The site on this (3R)-hydroxymyristoyl-[acyl carrier protein] dehydratase posed a problem of mixed chemistry. Aromatic and aliphatic side chains lay among charged groups and exposed backbone, so a binder had to cover greasy surface without stranding polar atoms.

The target sequence: MEVTDLIPQRFPLQLLDRIVAVQPGVSATAEKLVTINEWFFQSQTLTGRTMIRPVLLEILAQTGVVALLSMPEHHGNNVFFGGIRQADFKTDVRPGDRLEAMVTLTKLRRQIGTGHGVITCAGREVVSADLTFVMQA

The starting design, an 84-residue minibinder: MRTGPAGLLRQSRDGSVSLIFSGWATPDRDTLEIREFDDPDRVIDLADEGIDRLRVAPKSPDDTFAAVVRTDDDEAFLIWAQLD

Backbone model:
Amino acid sequence: MEVTDLIPQRFPLQLLDRIVAVQPGVSATAEKLVTINEWFFQSQTLTGRTMIRPVLLEILAQTGVVALLSMPEHHGNNVFFGGIRQADFKTDVRPGDRLEAMVTLTKLRRQIGTGHGVITCAGREVVSADLTFVMQA
Amino acid sequence: MRTGPAGLLRQSRDGSVSLIFSGWATPDRDTLEIREFDDPDRVIDLADEGIDRLRVAPKSPDDTFAAVVRTDDDEAFLIWAQLD
């Protein structure tokens, strides 16, 4: 199952490298391999590159979209980032890191979903957040 | 006229992240005209957020734009648009 089958984001905004697991409408787990040459590092010198926090939340948002758009009844819908209810950033991310993103949908209505997301790296929490999604047919 | 999903996330000086908009975008010359999905009559000008010009990541065959912008005020933005 390819990432492009489940999310609308394309190069260069496709931030998920691989889908690890999906329970449609329930949860998704995805991977991001962070390299030195990522477009979102271009303003930083080669030494000390760290991923800005908005990119971490977009990774979680795309992982939540996997869980939402894997449901047949939402196929073809647009999904918008609806809000950040809470975010707690624990550690920085640097080139060479392998990220695992997991989102569990906590509330799902016709047009509005909420999810709890966590990114880990080598077993350590990078960020946790509660996100809201808006779906439009 | 091309429109598509777009969004803007802001990292403030204290490290917190806010969603500034999420909605539809129509490119117009040197600016990105953005209409929120909850208030389509409200247009957001990136200059009001301290961004004079959107710098776009490498061109995509799917007309997807993404950029990270840093300001002199120690803020950072992730901006994207999927036009088509």

All structures and binding effects here were computed, and experiments would be needed to confirm them. Each step modified the incumbent, the best design up to that point.

## Step 1: S18->H

Binder S18, in strand 2, only grazed target I84. With S18->H, predicted binding held steady, and the incumbent stayed. Histidine made the same marginal contact, suggesting that its ring found room but little to grip.

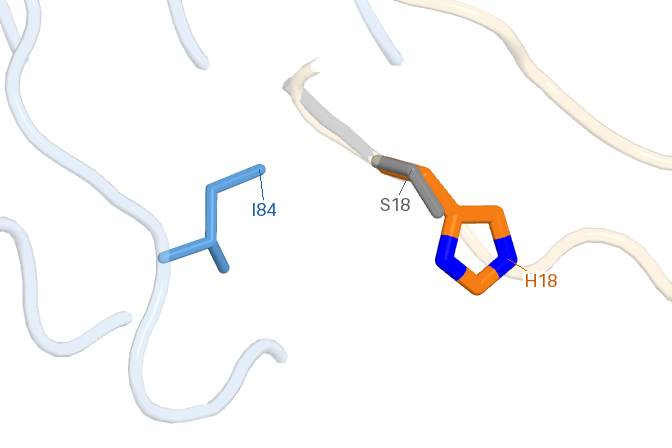
S18->H beside target I84, with the old side chain gray, the new one orange and target residues blue. Here and below, any dashes link polar atoms that lie close in one sampled model; only those that persist from model to model count as bonds in the text.

## Step 2: F77->E

Binder F77, in strand 6, brushed target I52. F77->E sharply lowered predicted affinity and was dropped. No reliable binding pose emerged. So faint a contact could hardly explain this; perhaps the ring supported the binder's own fold in a way a carboxylate could not.

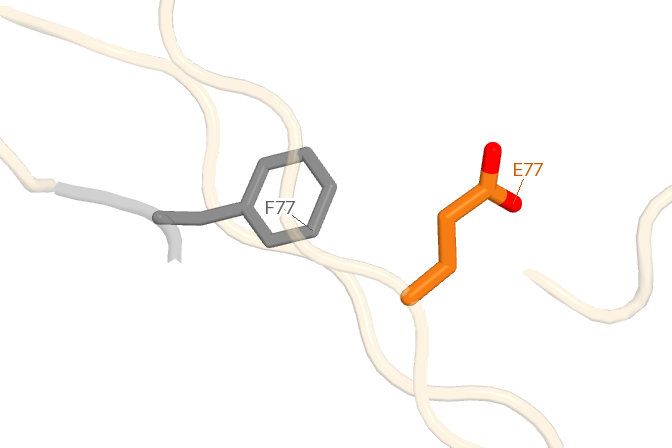
F77->E, with no target residue near enough to draw.

## Step 3: S18->I

S18->I returned to the binder serine at the edge of target I84. Modelled engagement was greatly reduced relative to the incumbent, which stood. The variant could not be placed with confidence. Since histidine had fitted, size alone seemed an unlikely cause; isoleucine's branching or lack of polarity may have mattered.

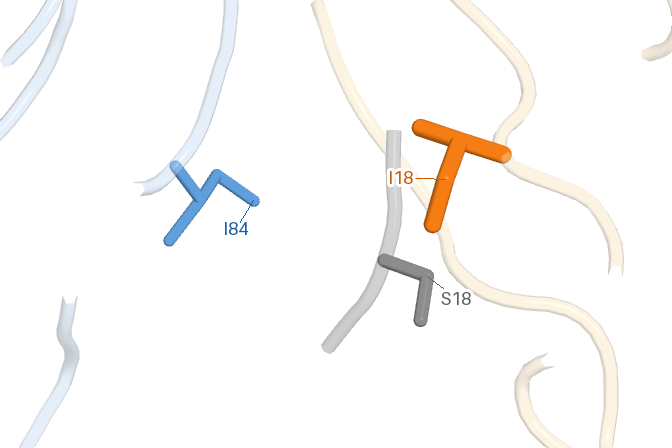
S18->I beside target I84.

## Step 4: A47->R

Binder A47 sat in a loop without lasting target contact. Predicted binding for A47->R was stronger, and this variant became the incumbent. Arginine formed no stable contact either, so the contacts left the gain unexplained.

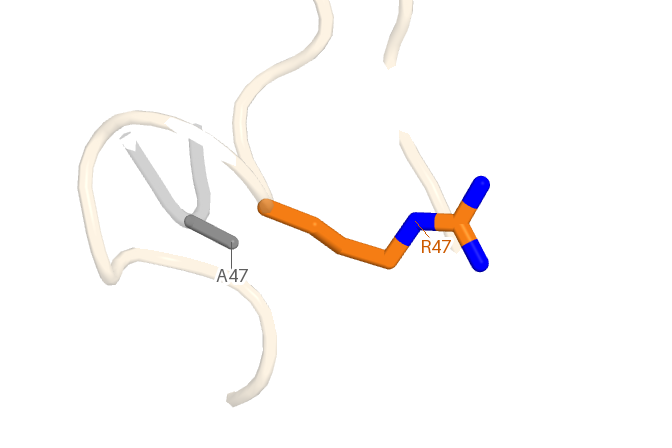
A47->R, with no target residue in drawing range.

## Step 5: L78->I

Binder L78, in strand 6, nestled against target W39, P54, V55 and E58. Under L78->I, computed affinity fell steeply, and leucine was kept.

Isoleucine lost those contacts and merely skimmed target L13. Binder A57 and P58 also left target P12 and F11, respectively, while binder V56 met target Q42. Isoleucine is leucine's isomer but branches closer to the backbone, so this patch probably required a particular shape as well as hydrophobicity.

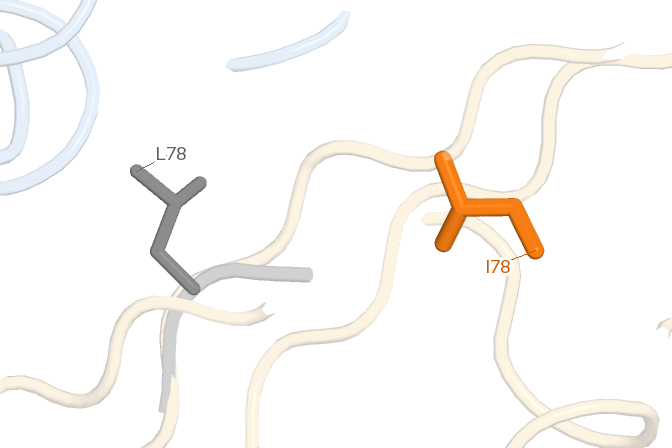
L78->I, with no target residue close enough to show.

## Step 6: D30->E/E49->Y/E75->D

Binder loop residues D30 and E49, and E75 in strand 6, all lacked steady target contacts. With D30->E/E49->Y/E75->D, predicted binding rose, and all three were carried forward.

The replacements also stayed clear of the target. Elsewhere, binder Q82 gained a hydrogen bond to the backbone of target R10, and binder W24 lost target N78. A subtle reseating might have helped, but no single substitution could be credited.

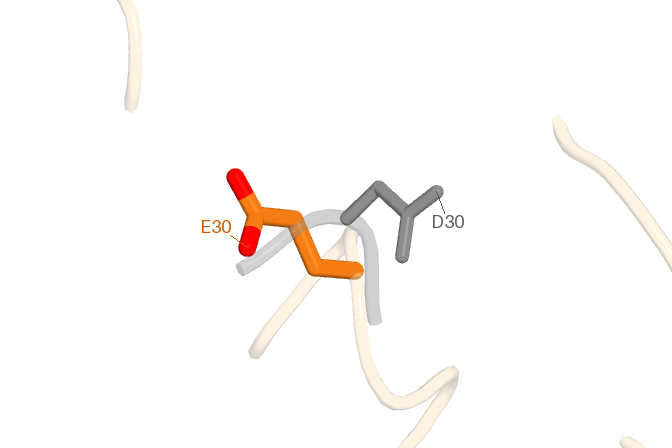
D30->E, with no target residue nearby to draw.

## Step 7: A76->V/L78->K/W80->F

In binder strand 6, A76 touched target I52, L78 covered target W39, P54, V55 and E58, and W80 leaned on target L13. A76->V/L78->K/W80->F greatly weakened predicted binding and was discarded.

Valine and lysine kept their predecessors' partners, lysine added a salt bridge to target E58, and phenylalanine reached target L13 and E58. Binder W24 regained target N78, while binder A57 lost target P12. Stripping water from a charge in a greasy patch may have cost more than the salt bridge repaid, though the substitutions were not separated.

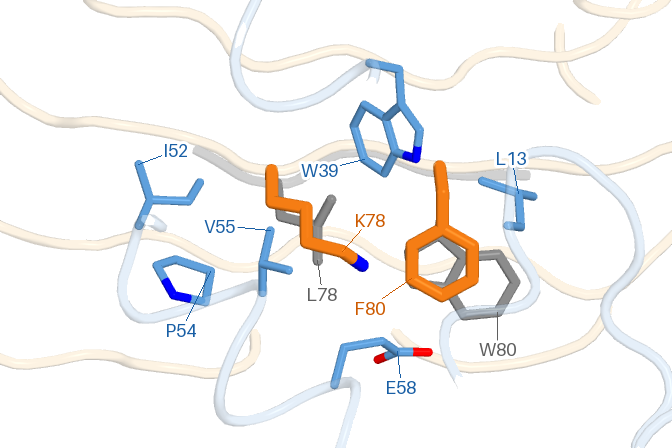
L78->K/W80->F among target L13, W39, I52, P54, V55 and E58.

## Step 8: L78->E/W80->F/Q82->L

Binder L78 and W80 still held those same contacts, while binder Q82 rested on target Q9 and hydrogen-bonded to the backbone of target P8 and R10. Modelled engagement with L78->E/W80->F/Q82->L was far below the incumbent's, and none was retained.

No dependable pose was found. Glutamate would have brought negative charge toward target E58, and leucine could not supply glutamine's side-chain hydrogen bonds. Either might have contributed, as might the smaller ring.

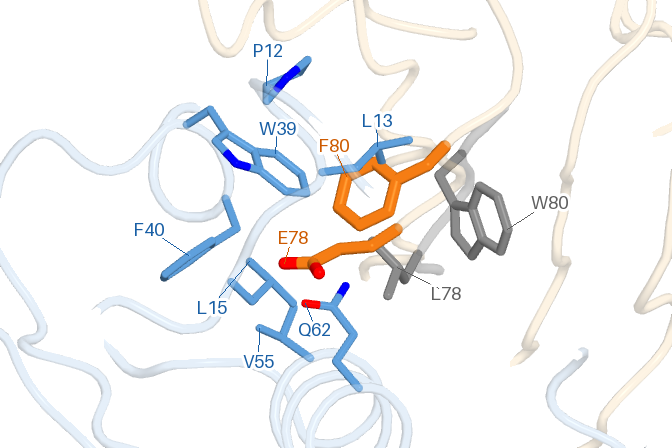
L78->E/W80->F with target P12, L13, W39, F40 and V55.

## Step 9: A81->R

Binder A81, in strand 6, had no persistent target partner. Predicted binding for A81->R was weaker, so alanine remained. Arginine found no partner either, and the contacts offered no explanation.

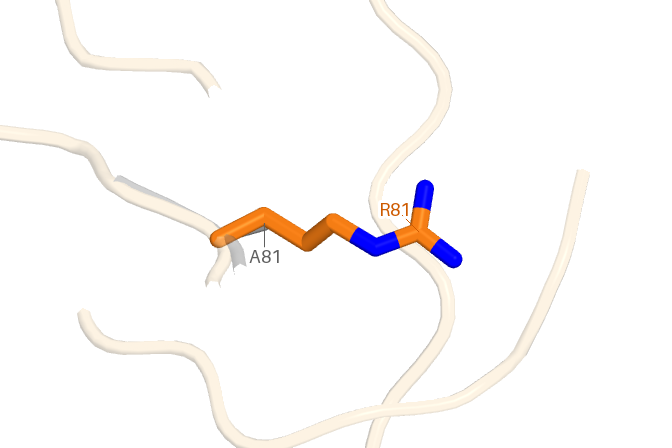
A81->R, with no target residue within drawing distance.

## Step 10: Q11->L/G15->K/R70->K

Binder Q11, in strand 1, lay against target R53 and P54 and hydrogen-bonded to the R53 backbone. Binder G15 bonded to that same arginine through its own backbone, and binder R70 skirted target S43, Q44, T50 and I52. Under Q11->L/G15->K/R70->K, computed affinity dropped heavily, leaving the incumbent in place.

Leucine preserved the packing but lost the hydrogen bond. Binder K15 kept its backbone bond but set a positive charge beside target R53. Binder K70 had no steady contact, and binder A76 lost target I52. The missing bond and charge repulsion were plausible causes, neither tested alone.

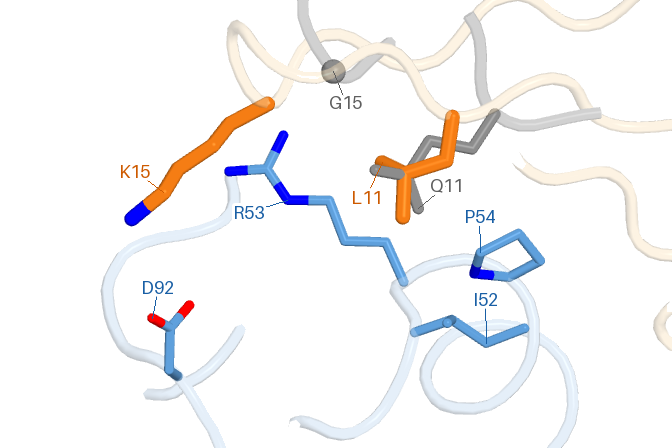
Q11->L/G15->K near target I52, R53, P54 and D92.

## Step 11: W80->M

Binder W80 rested on target L13. With W80->M, predicted binding rose, giving a new incumbent.

Methionine touched both target L13 and E58. Binder P5 shifted from target F80 to P8 and Q9, binder W24 exchanged target F80 for P8, and binder A76 lost target I52. A slender, flexible side chain may have let the binder settle better than the rigid indole did. Reaching target E58 was probably not the whole explanation, since phenylalanine had also done so in step 7.

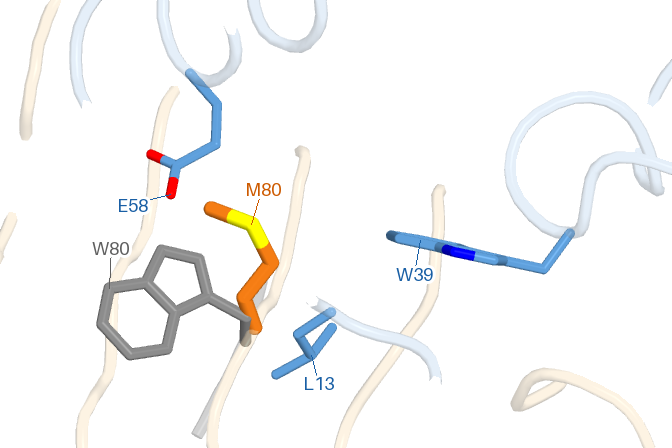
W80->M with target L13, W39 and E58.

## Step 12: V17->L/K59->F/S60->K

Binder V17, in strand 2, fitted among target R53, P54, L57, I84 and F89. Binder loop residues K59 and S60 lightly touched target F11 and P12, respectively. V17->L/K59->F/S60->K lowered predicted affinity substantially and was set aside.

Leucine lost target I84, phenylalanine settled on target F11 and P12, and the new lysine had no lasting contact. Binder Q82 regained a hydrogen bond to the target P8 backbone. A poorer fit at binder position 17 may have outweighed these additions, although the loop substitutions could also have been responsible.

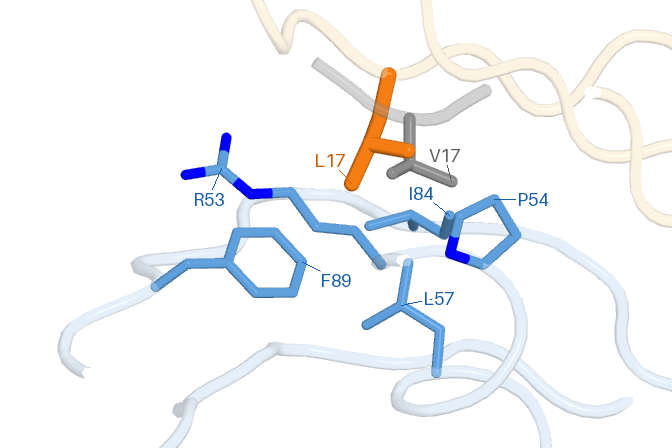
V17->L among target R53, P54, L57, I84 and F89.

## Step 13: F65->Y/L78->S/A81->V

Binder F65, in strand 5, and A81 now just reached target L13, while binder L78 covered target W39, P54 and V55. Modelled engagement with F65->Y/L78->S/A81->V was much reduced, and the incumbent stood.

The complex had no trustworthy pose. Small, polar serine would probably have left leucine's patch unfilled, consistent with the other replacements there, but its effect was not isolated.

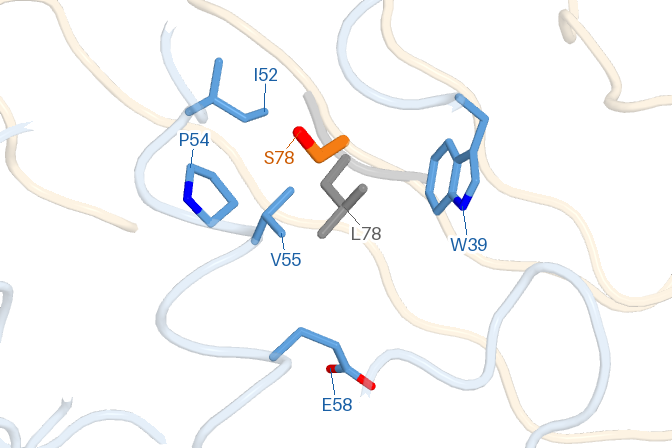
L78->S with target W39, I52, P54, V55 and E58.

## Step 14: W24->R

Binder W24, in strand 2, lay against target P8 and N78. Predicted binding for W24->R was about level with the incumbent's, so tryptophan stayed. Arginine kept target N78 and traded P8 for target F80. Its long chain and flat guanidinium group may have offered comparable packing surface.

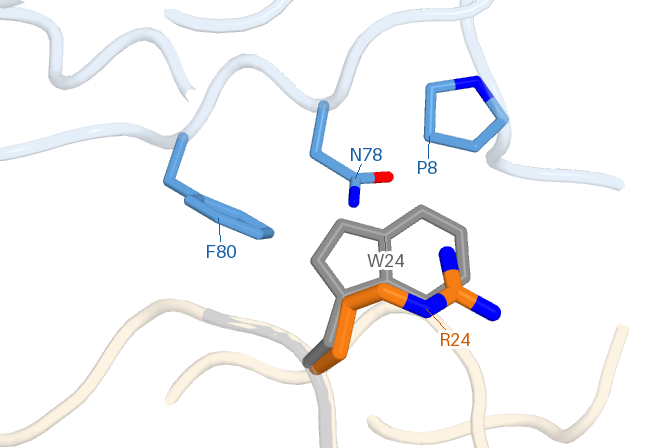
W24->R beside target P8, N78 and F80.

## Step 15: R10->L

Binder R10, in strand 1, made glancing contact with target P54. Under R10->L, computed affinity plunged, and arginine was retained. No convincing pose remained. That small contact did not explain the loss, which might have arisen within the binder's own structure.

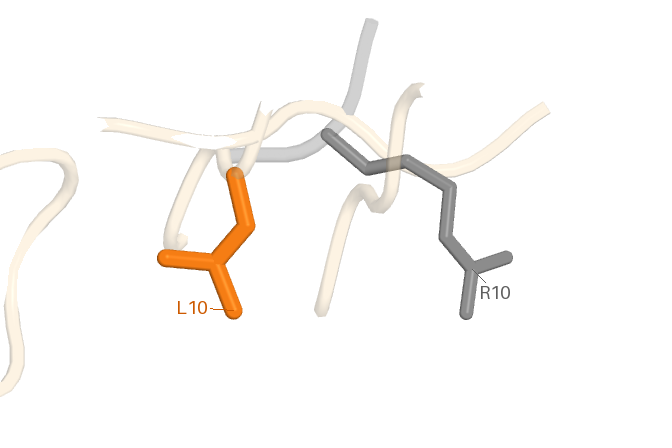
R10->L, with no target residue close enough to draw.

## Step 16: V17->P

Binder V17 still sat among target R53, P54, L57, I84 and F89. With V17->P, predicted binding dropped sharply, and the substitution was rejected.

Proline kept only target L57. Binder L9 and W24 picked up target F81 and F80, respectively, while binder A57 lost target P12. Proline lacks a backbone NH and may have distorted the strand. Like leucine, it lost target I84, suggesting that valine's shape suited this pocket.

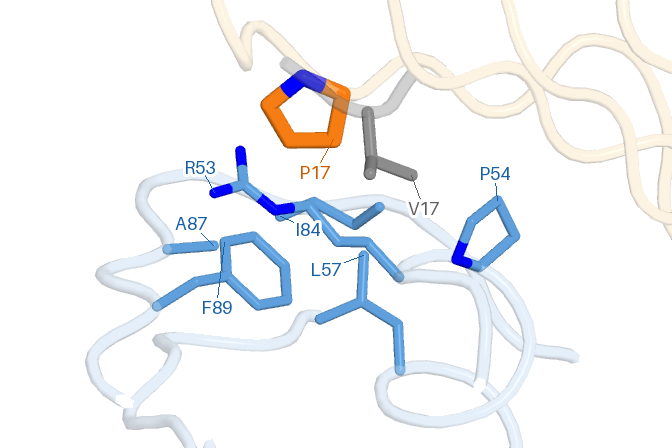
V17->P among target R53, P54, L57, I84, A87 and F89.

## What this target wanted

The best design carried D30->E/A47->R/E49->Y/E75->D/W80->M. It had a confidently modelled interface and was predicted to bind far better than the starting design.

Its sequence: MRTGPAGLLRQSRDGSVSLIFSGWATPDRETLEIREFDDPDRVIDLRDYGIDRLRVAPKSPDDTFAAVVRTDDDDAFLIMAQLD

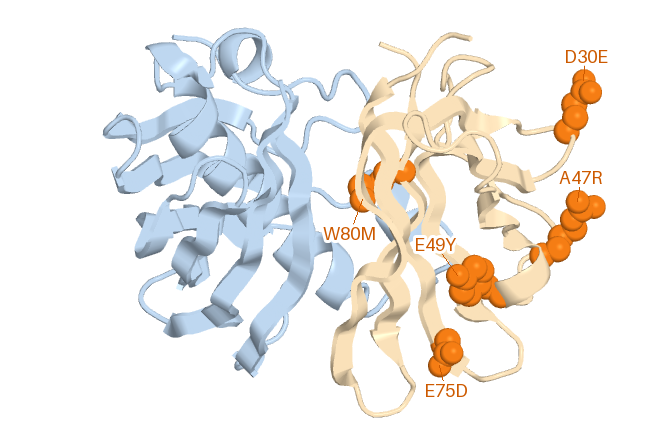
The final complex, with the target pale blue, the binder pale orange and side chains that differ from the start as orange spheres.

The predictions favored precisely shaped aliphatic side chains at the center: binder L78 against target W39, P54 and V55, and binder V17 among target R53, P54, L57, I84 and F89. Beside target L13 and E58, they preferred flexible methionine to tryptophan at binder position 80.

Polar anchors surrounded this core. Binder Q11 and Q82 hydrogen-bonded to the backbone of target R53 and R10, respectively, and binder G15 bonded to target R53. The evidence for keeping these came only from combined substitutions. Binder position 24 accepted tryptophan or arginine, and position 18 serine or histidine.

The predictions argued against isoleucine at binder positions 18 and 78, proline at 17 and arginine at 81. More tentatively, they disfavored charged or small polar residues at binder position 78 and positive charge beside target R53. They also favored keeping binder R10 and F77, and adopting R47 and the E30/Y49/D75 combination, even though these residues had little or no contact with the target.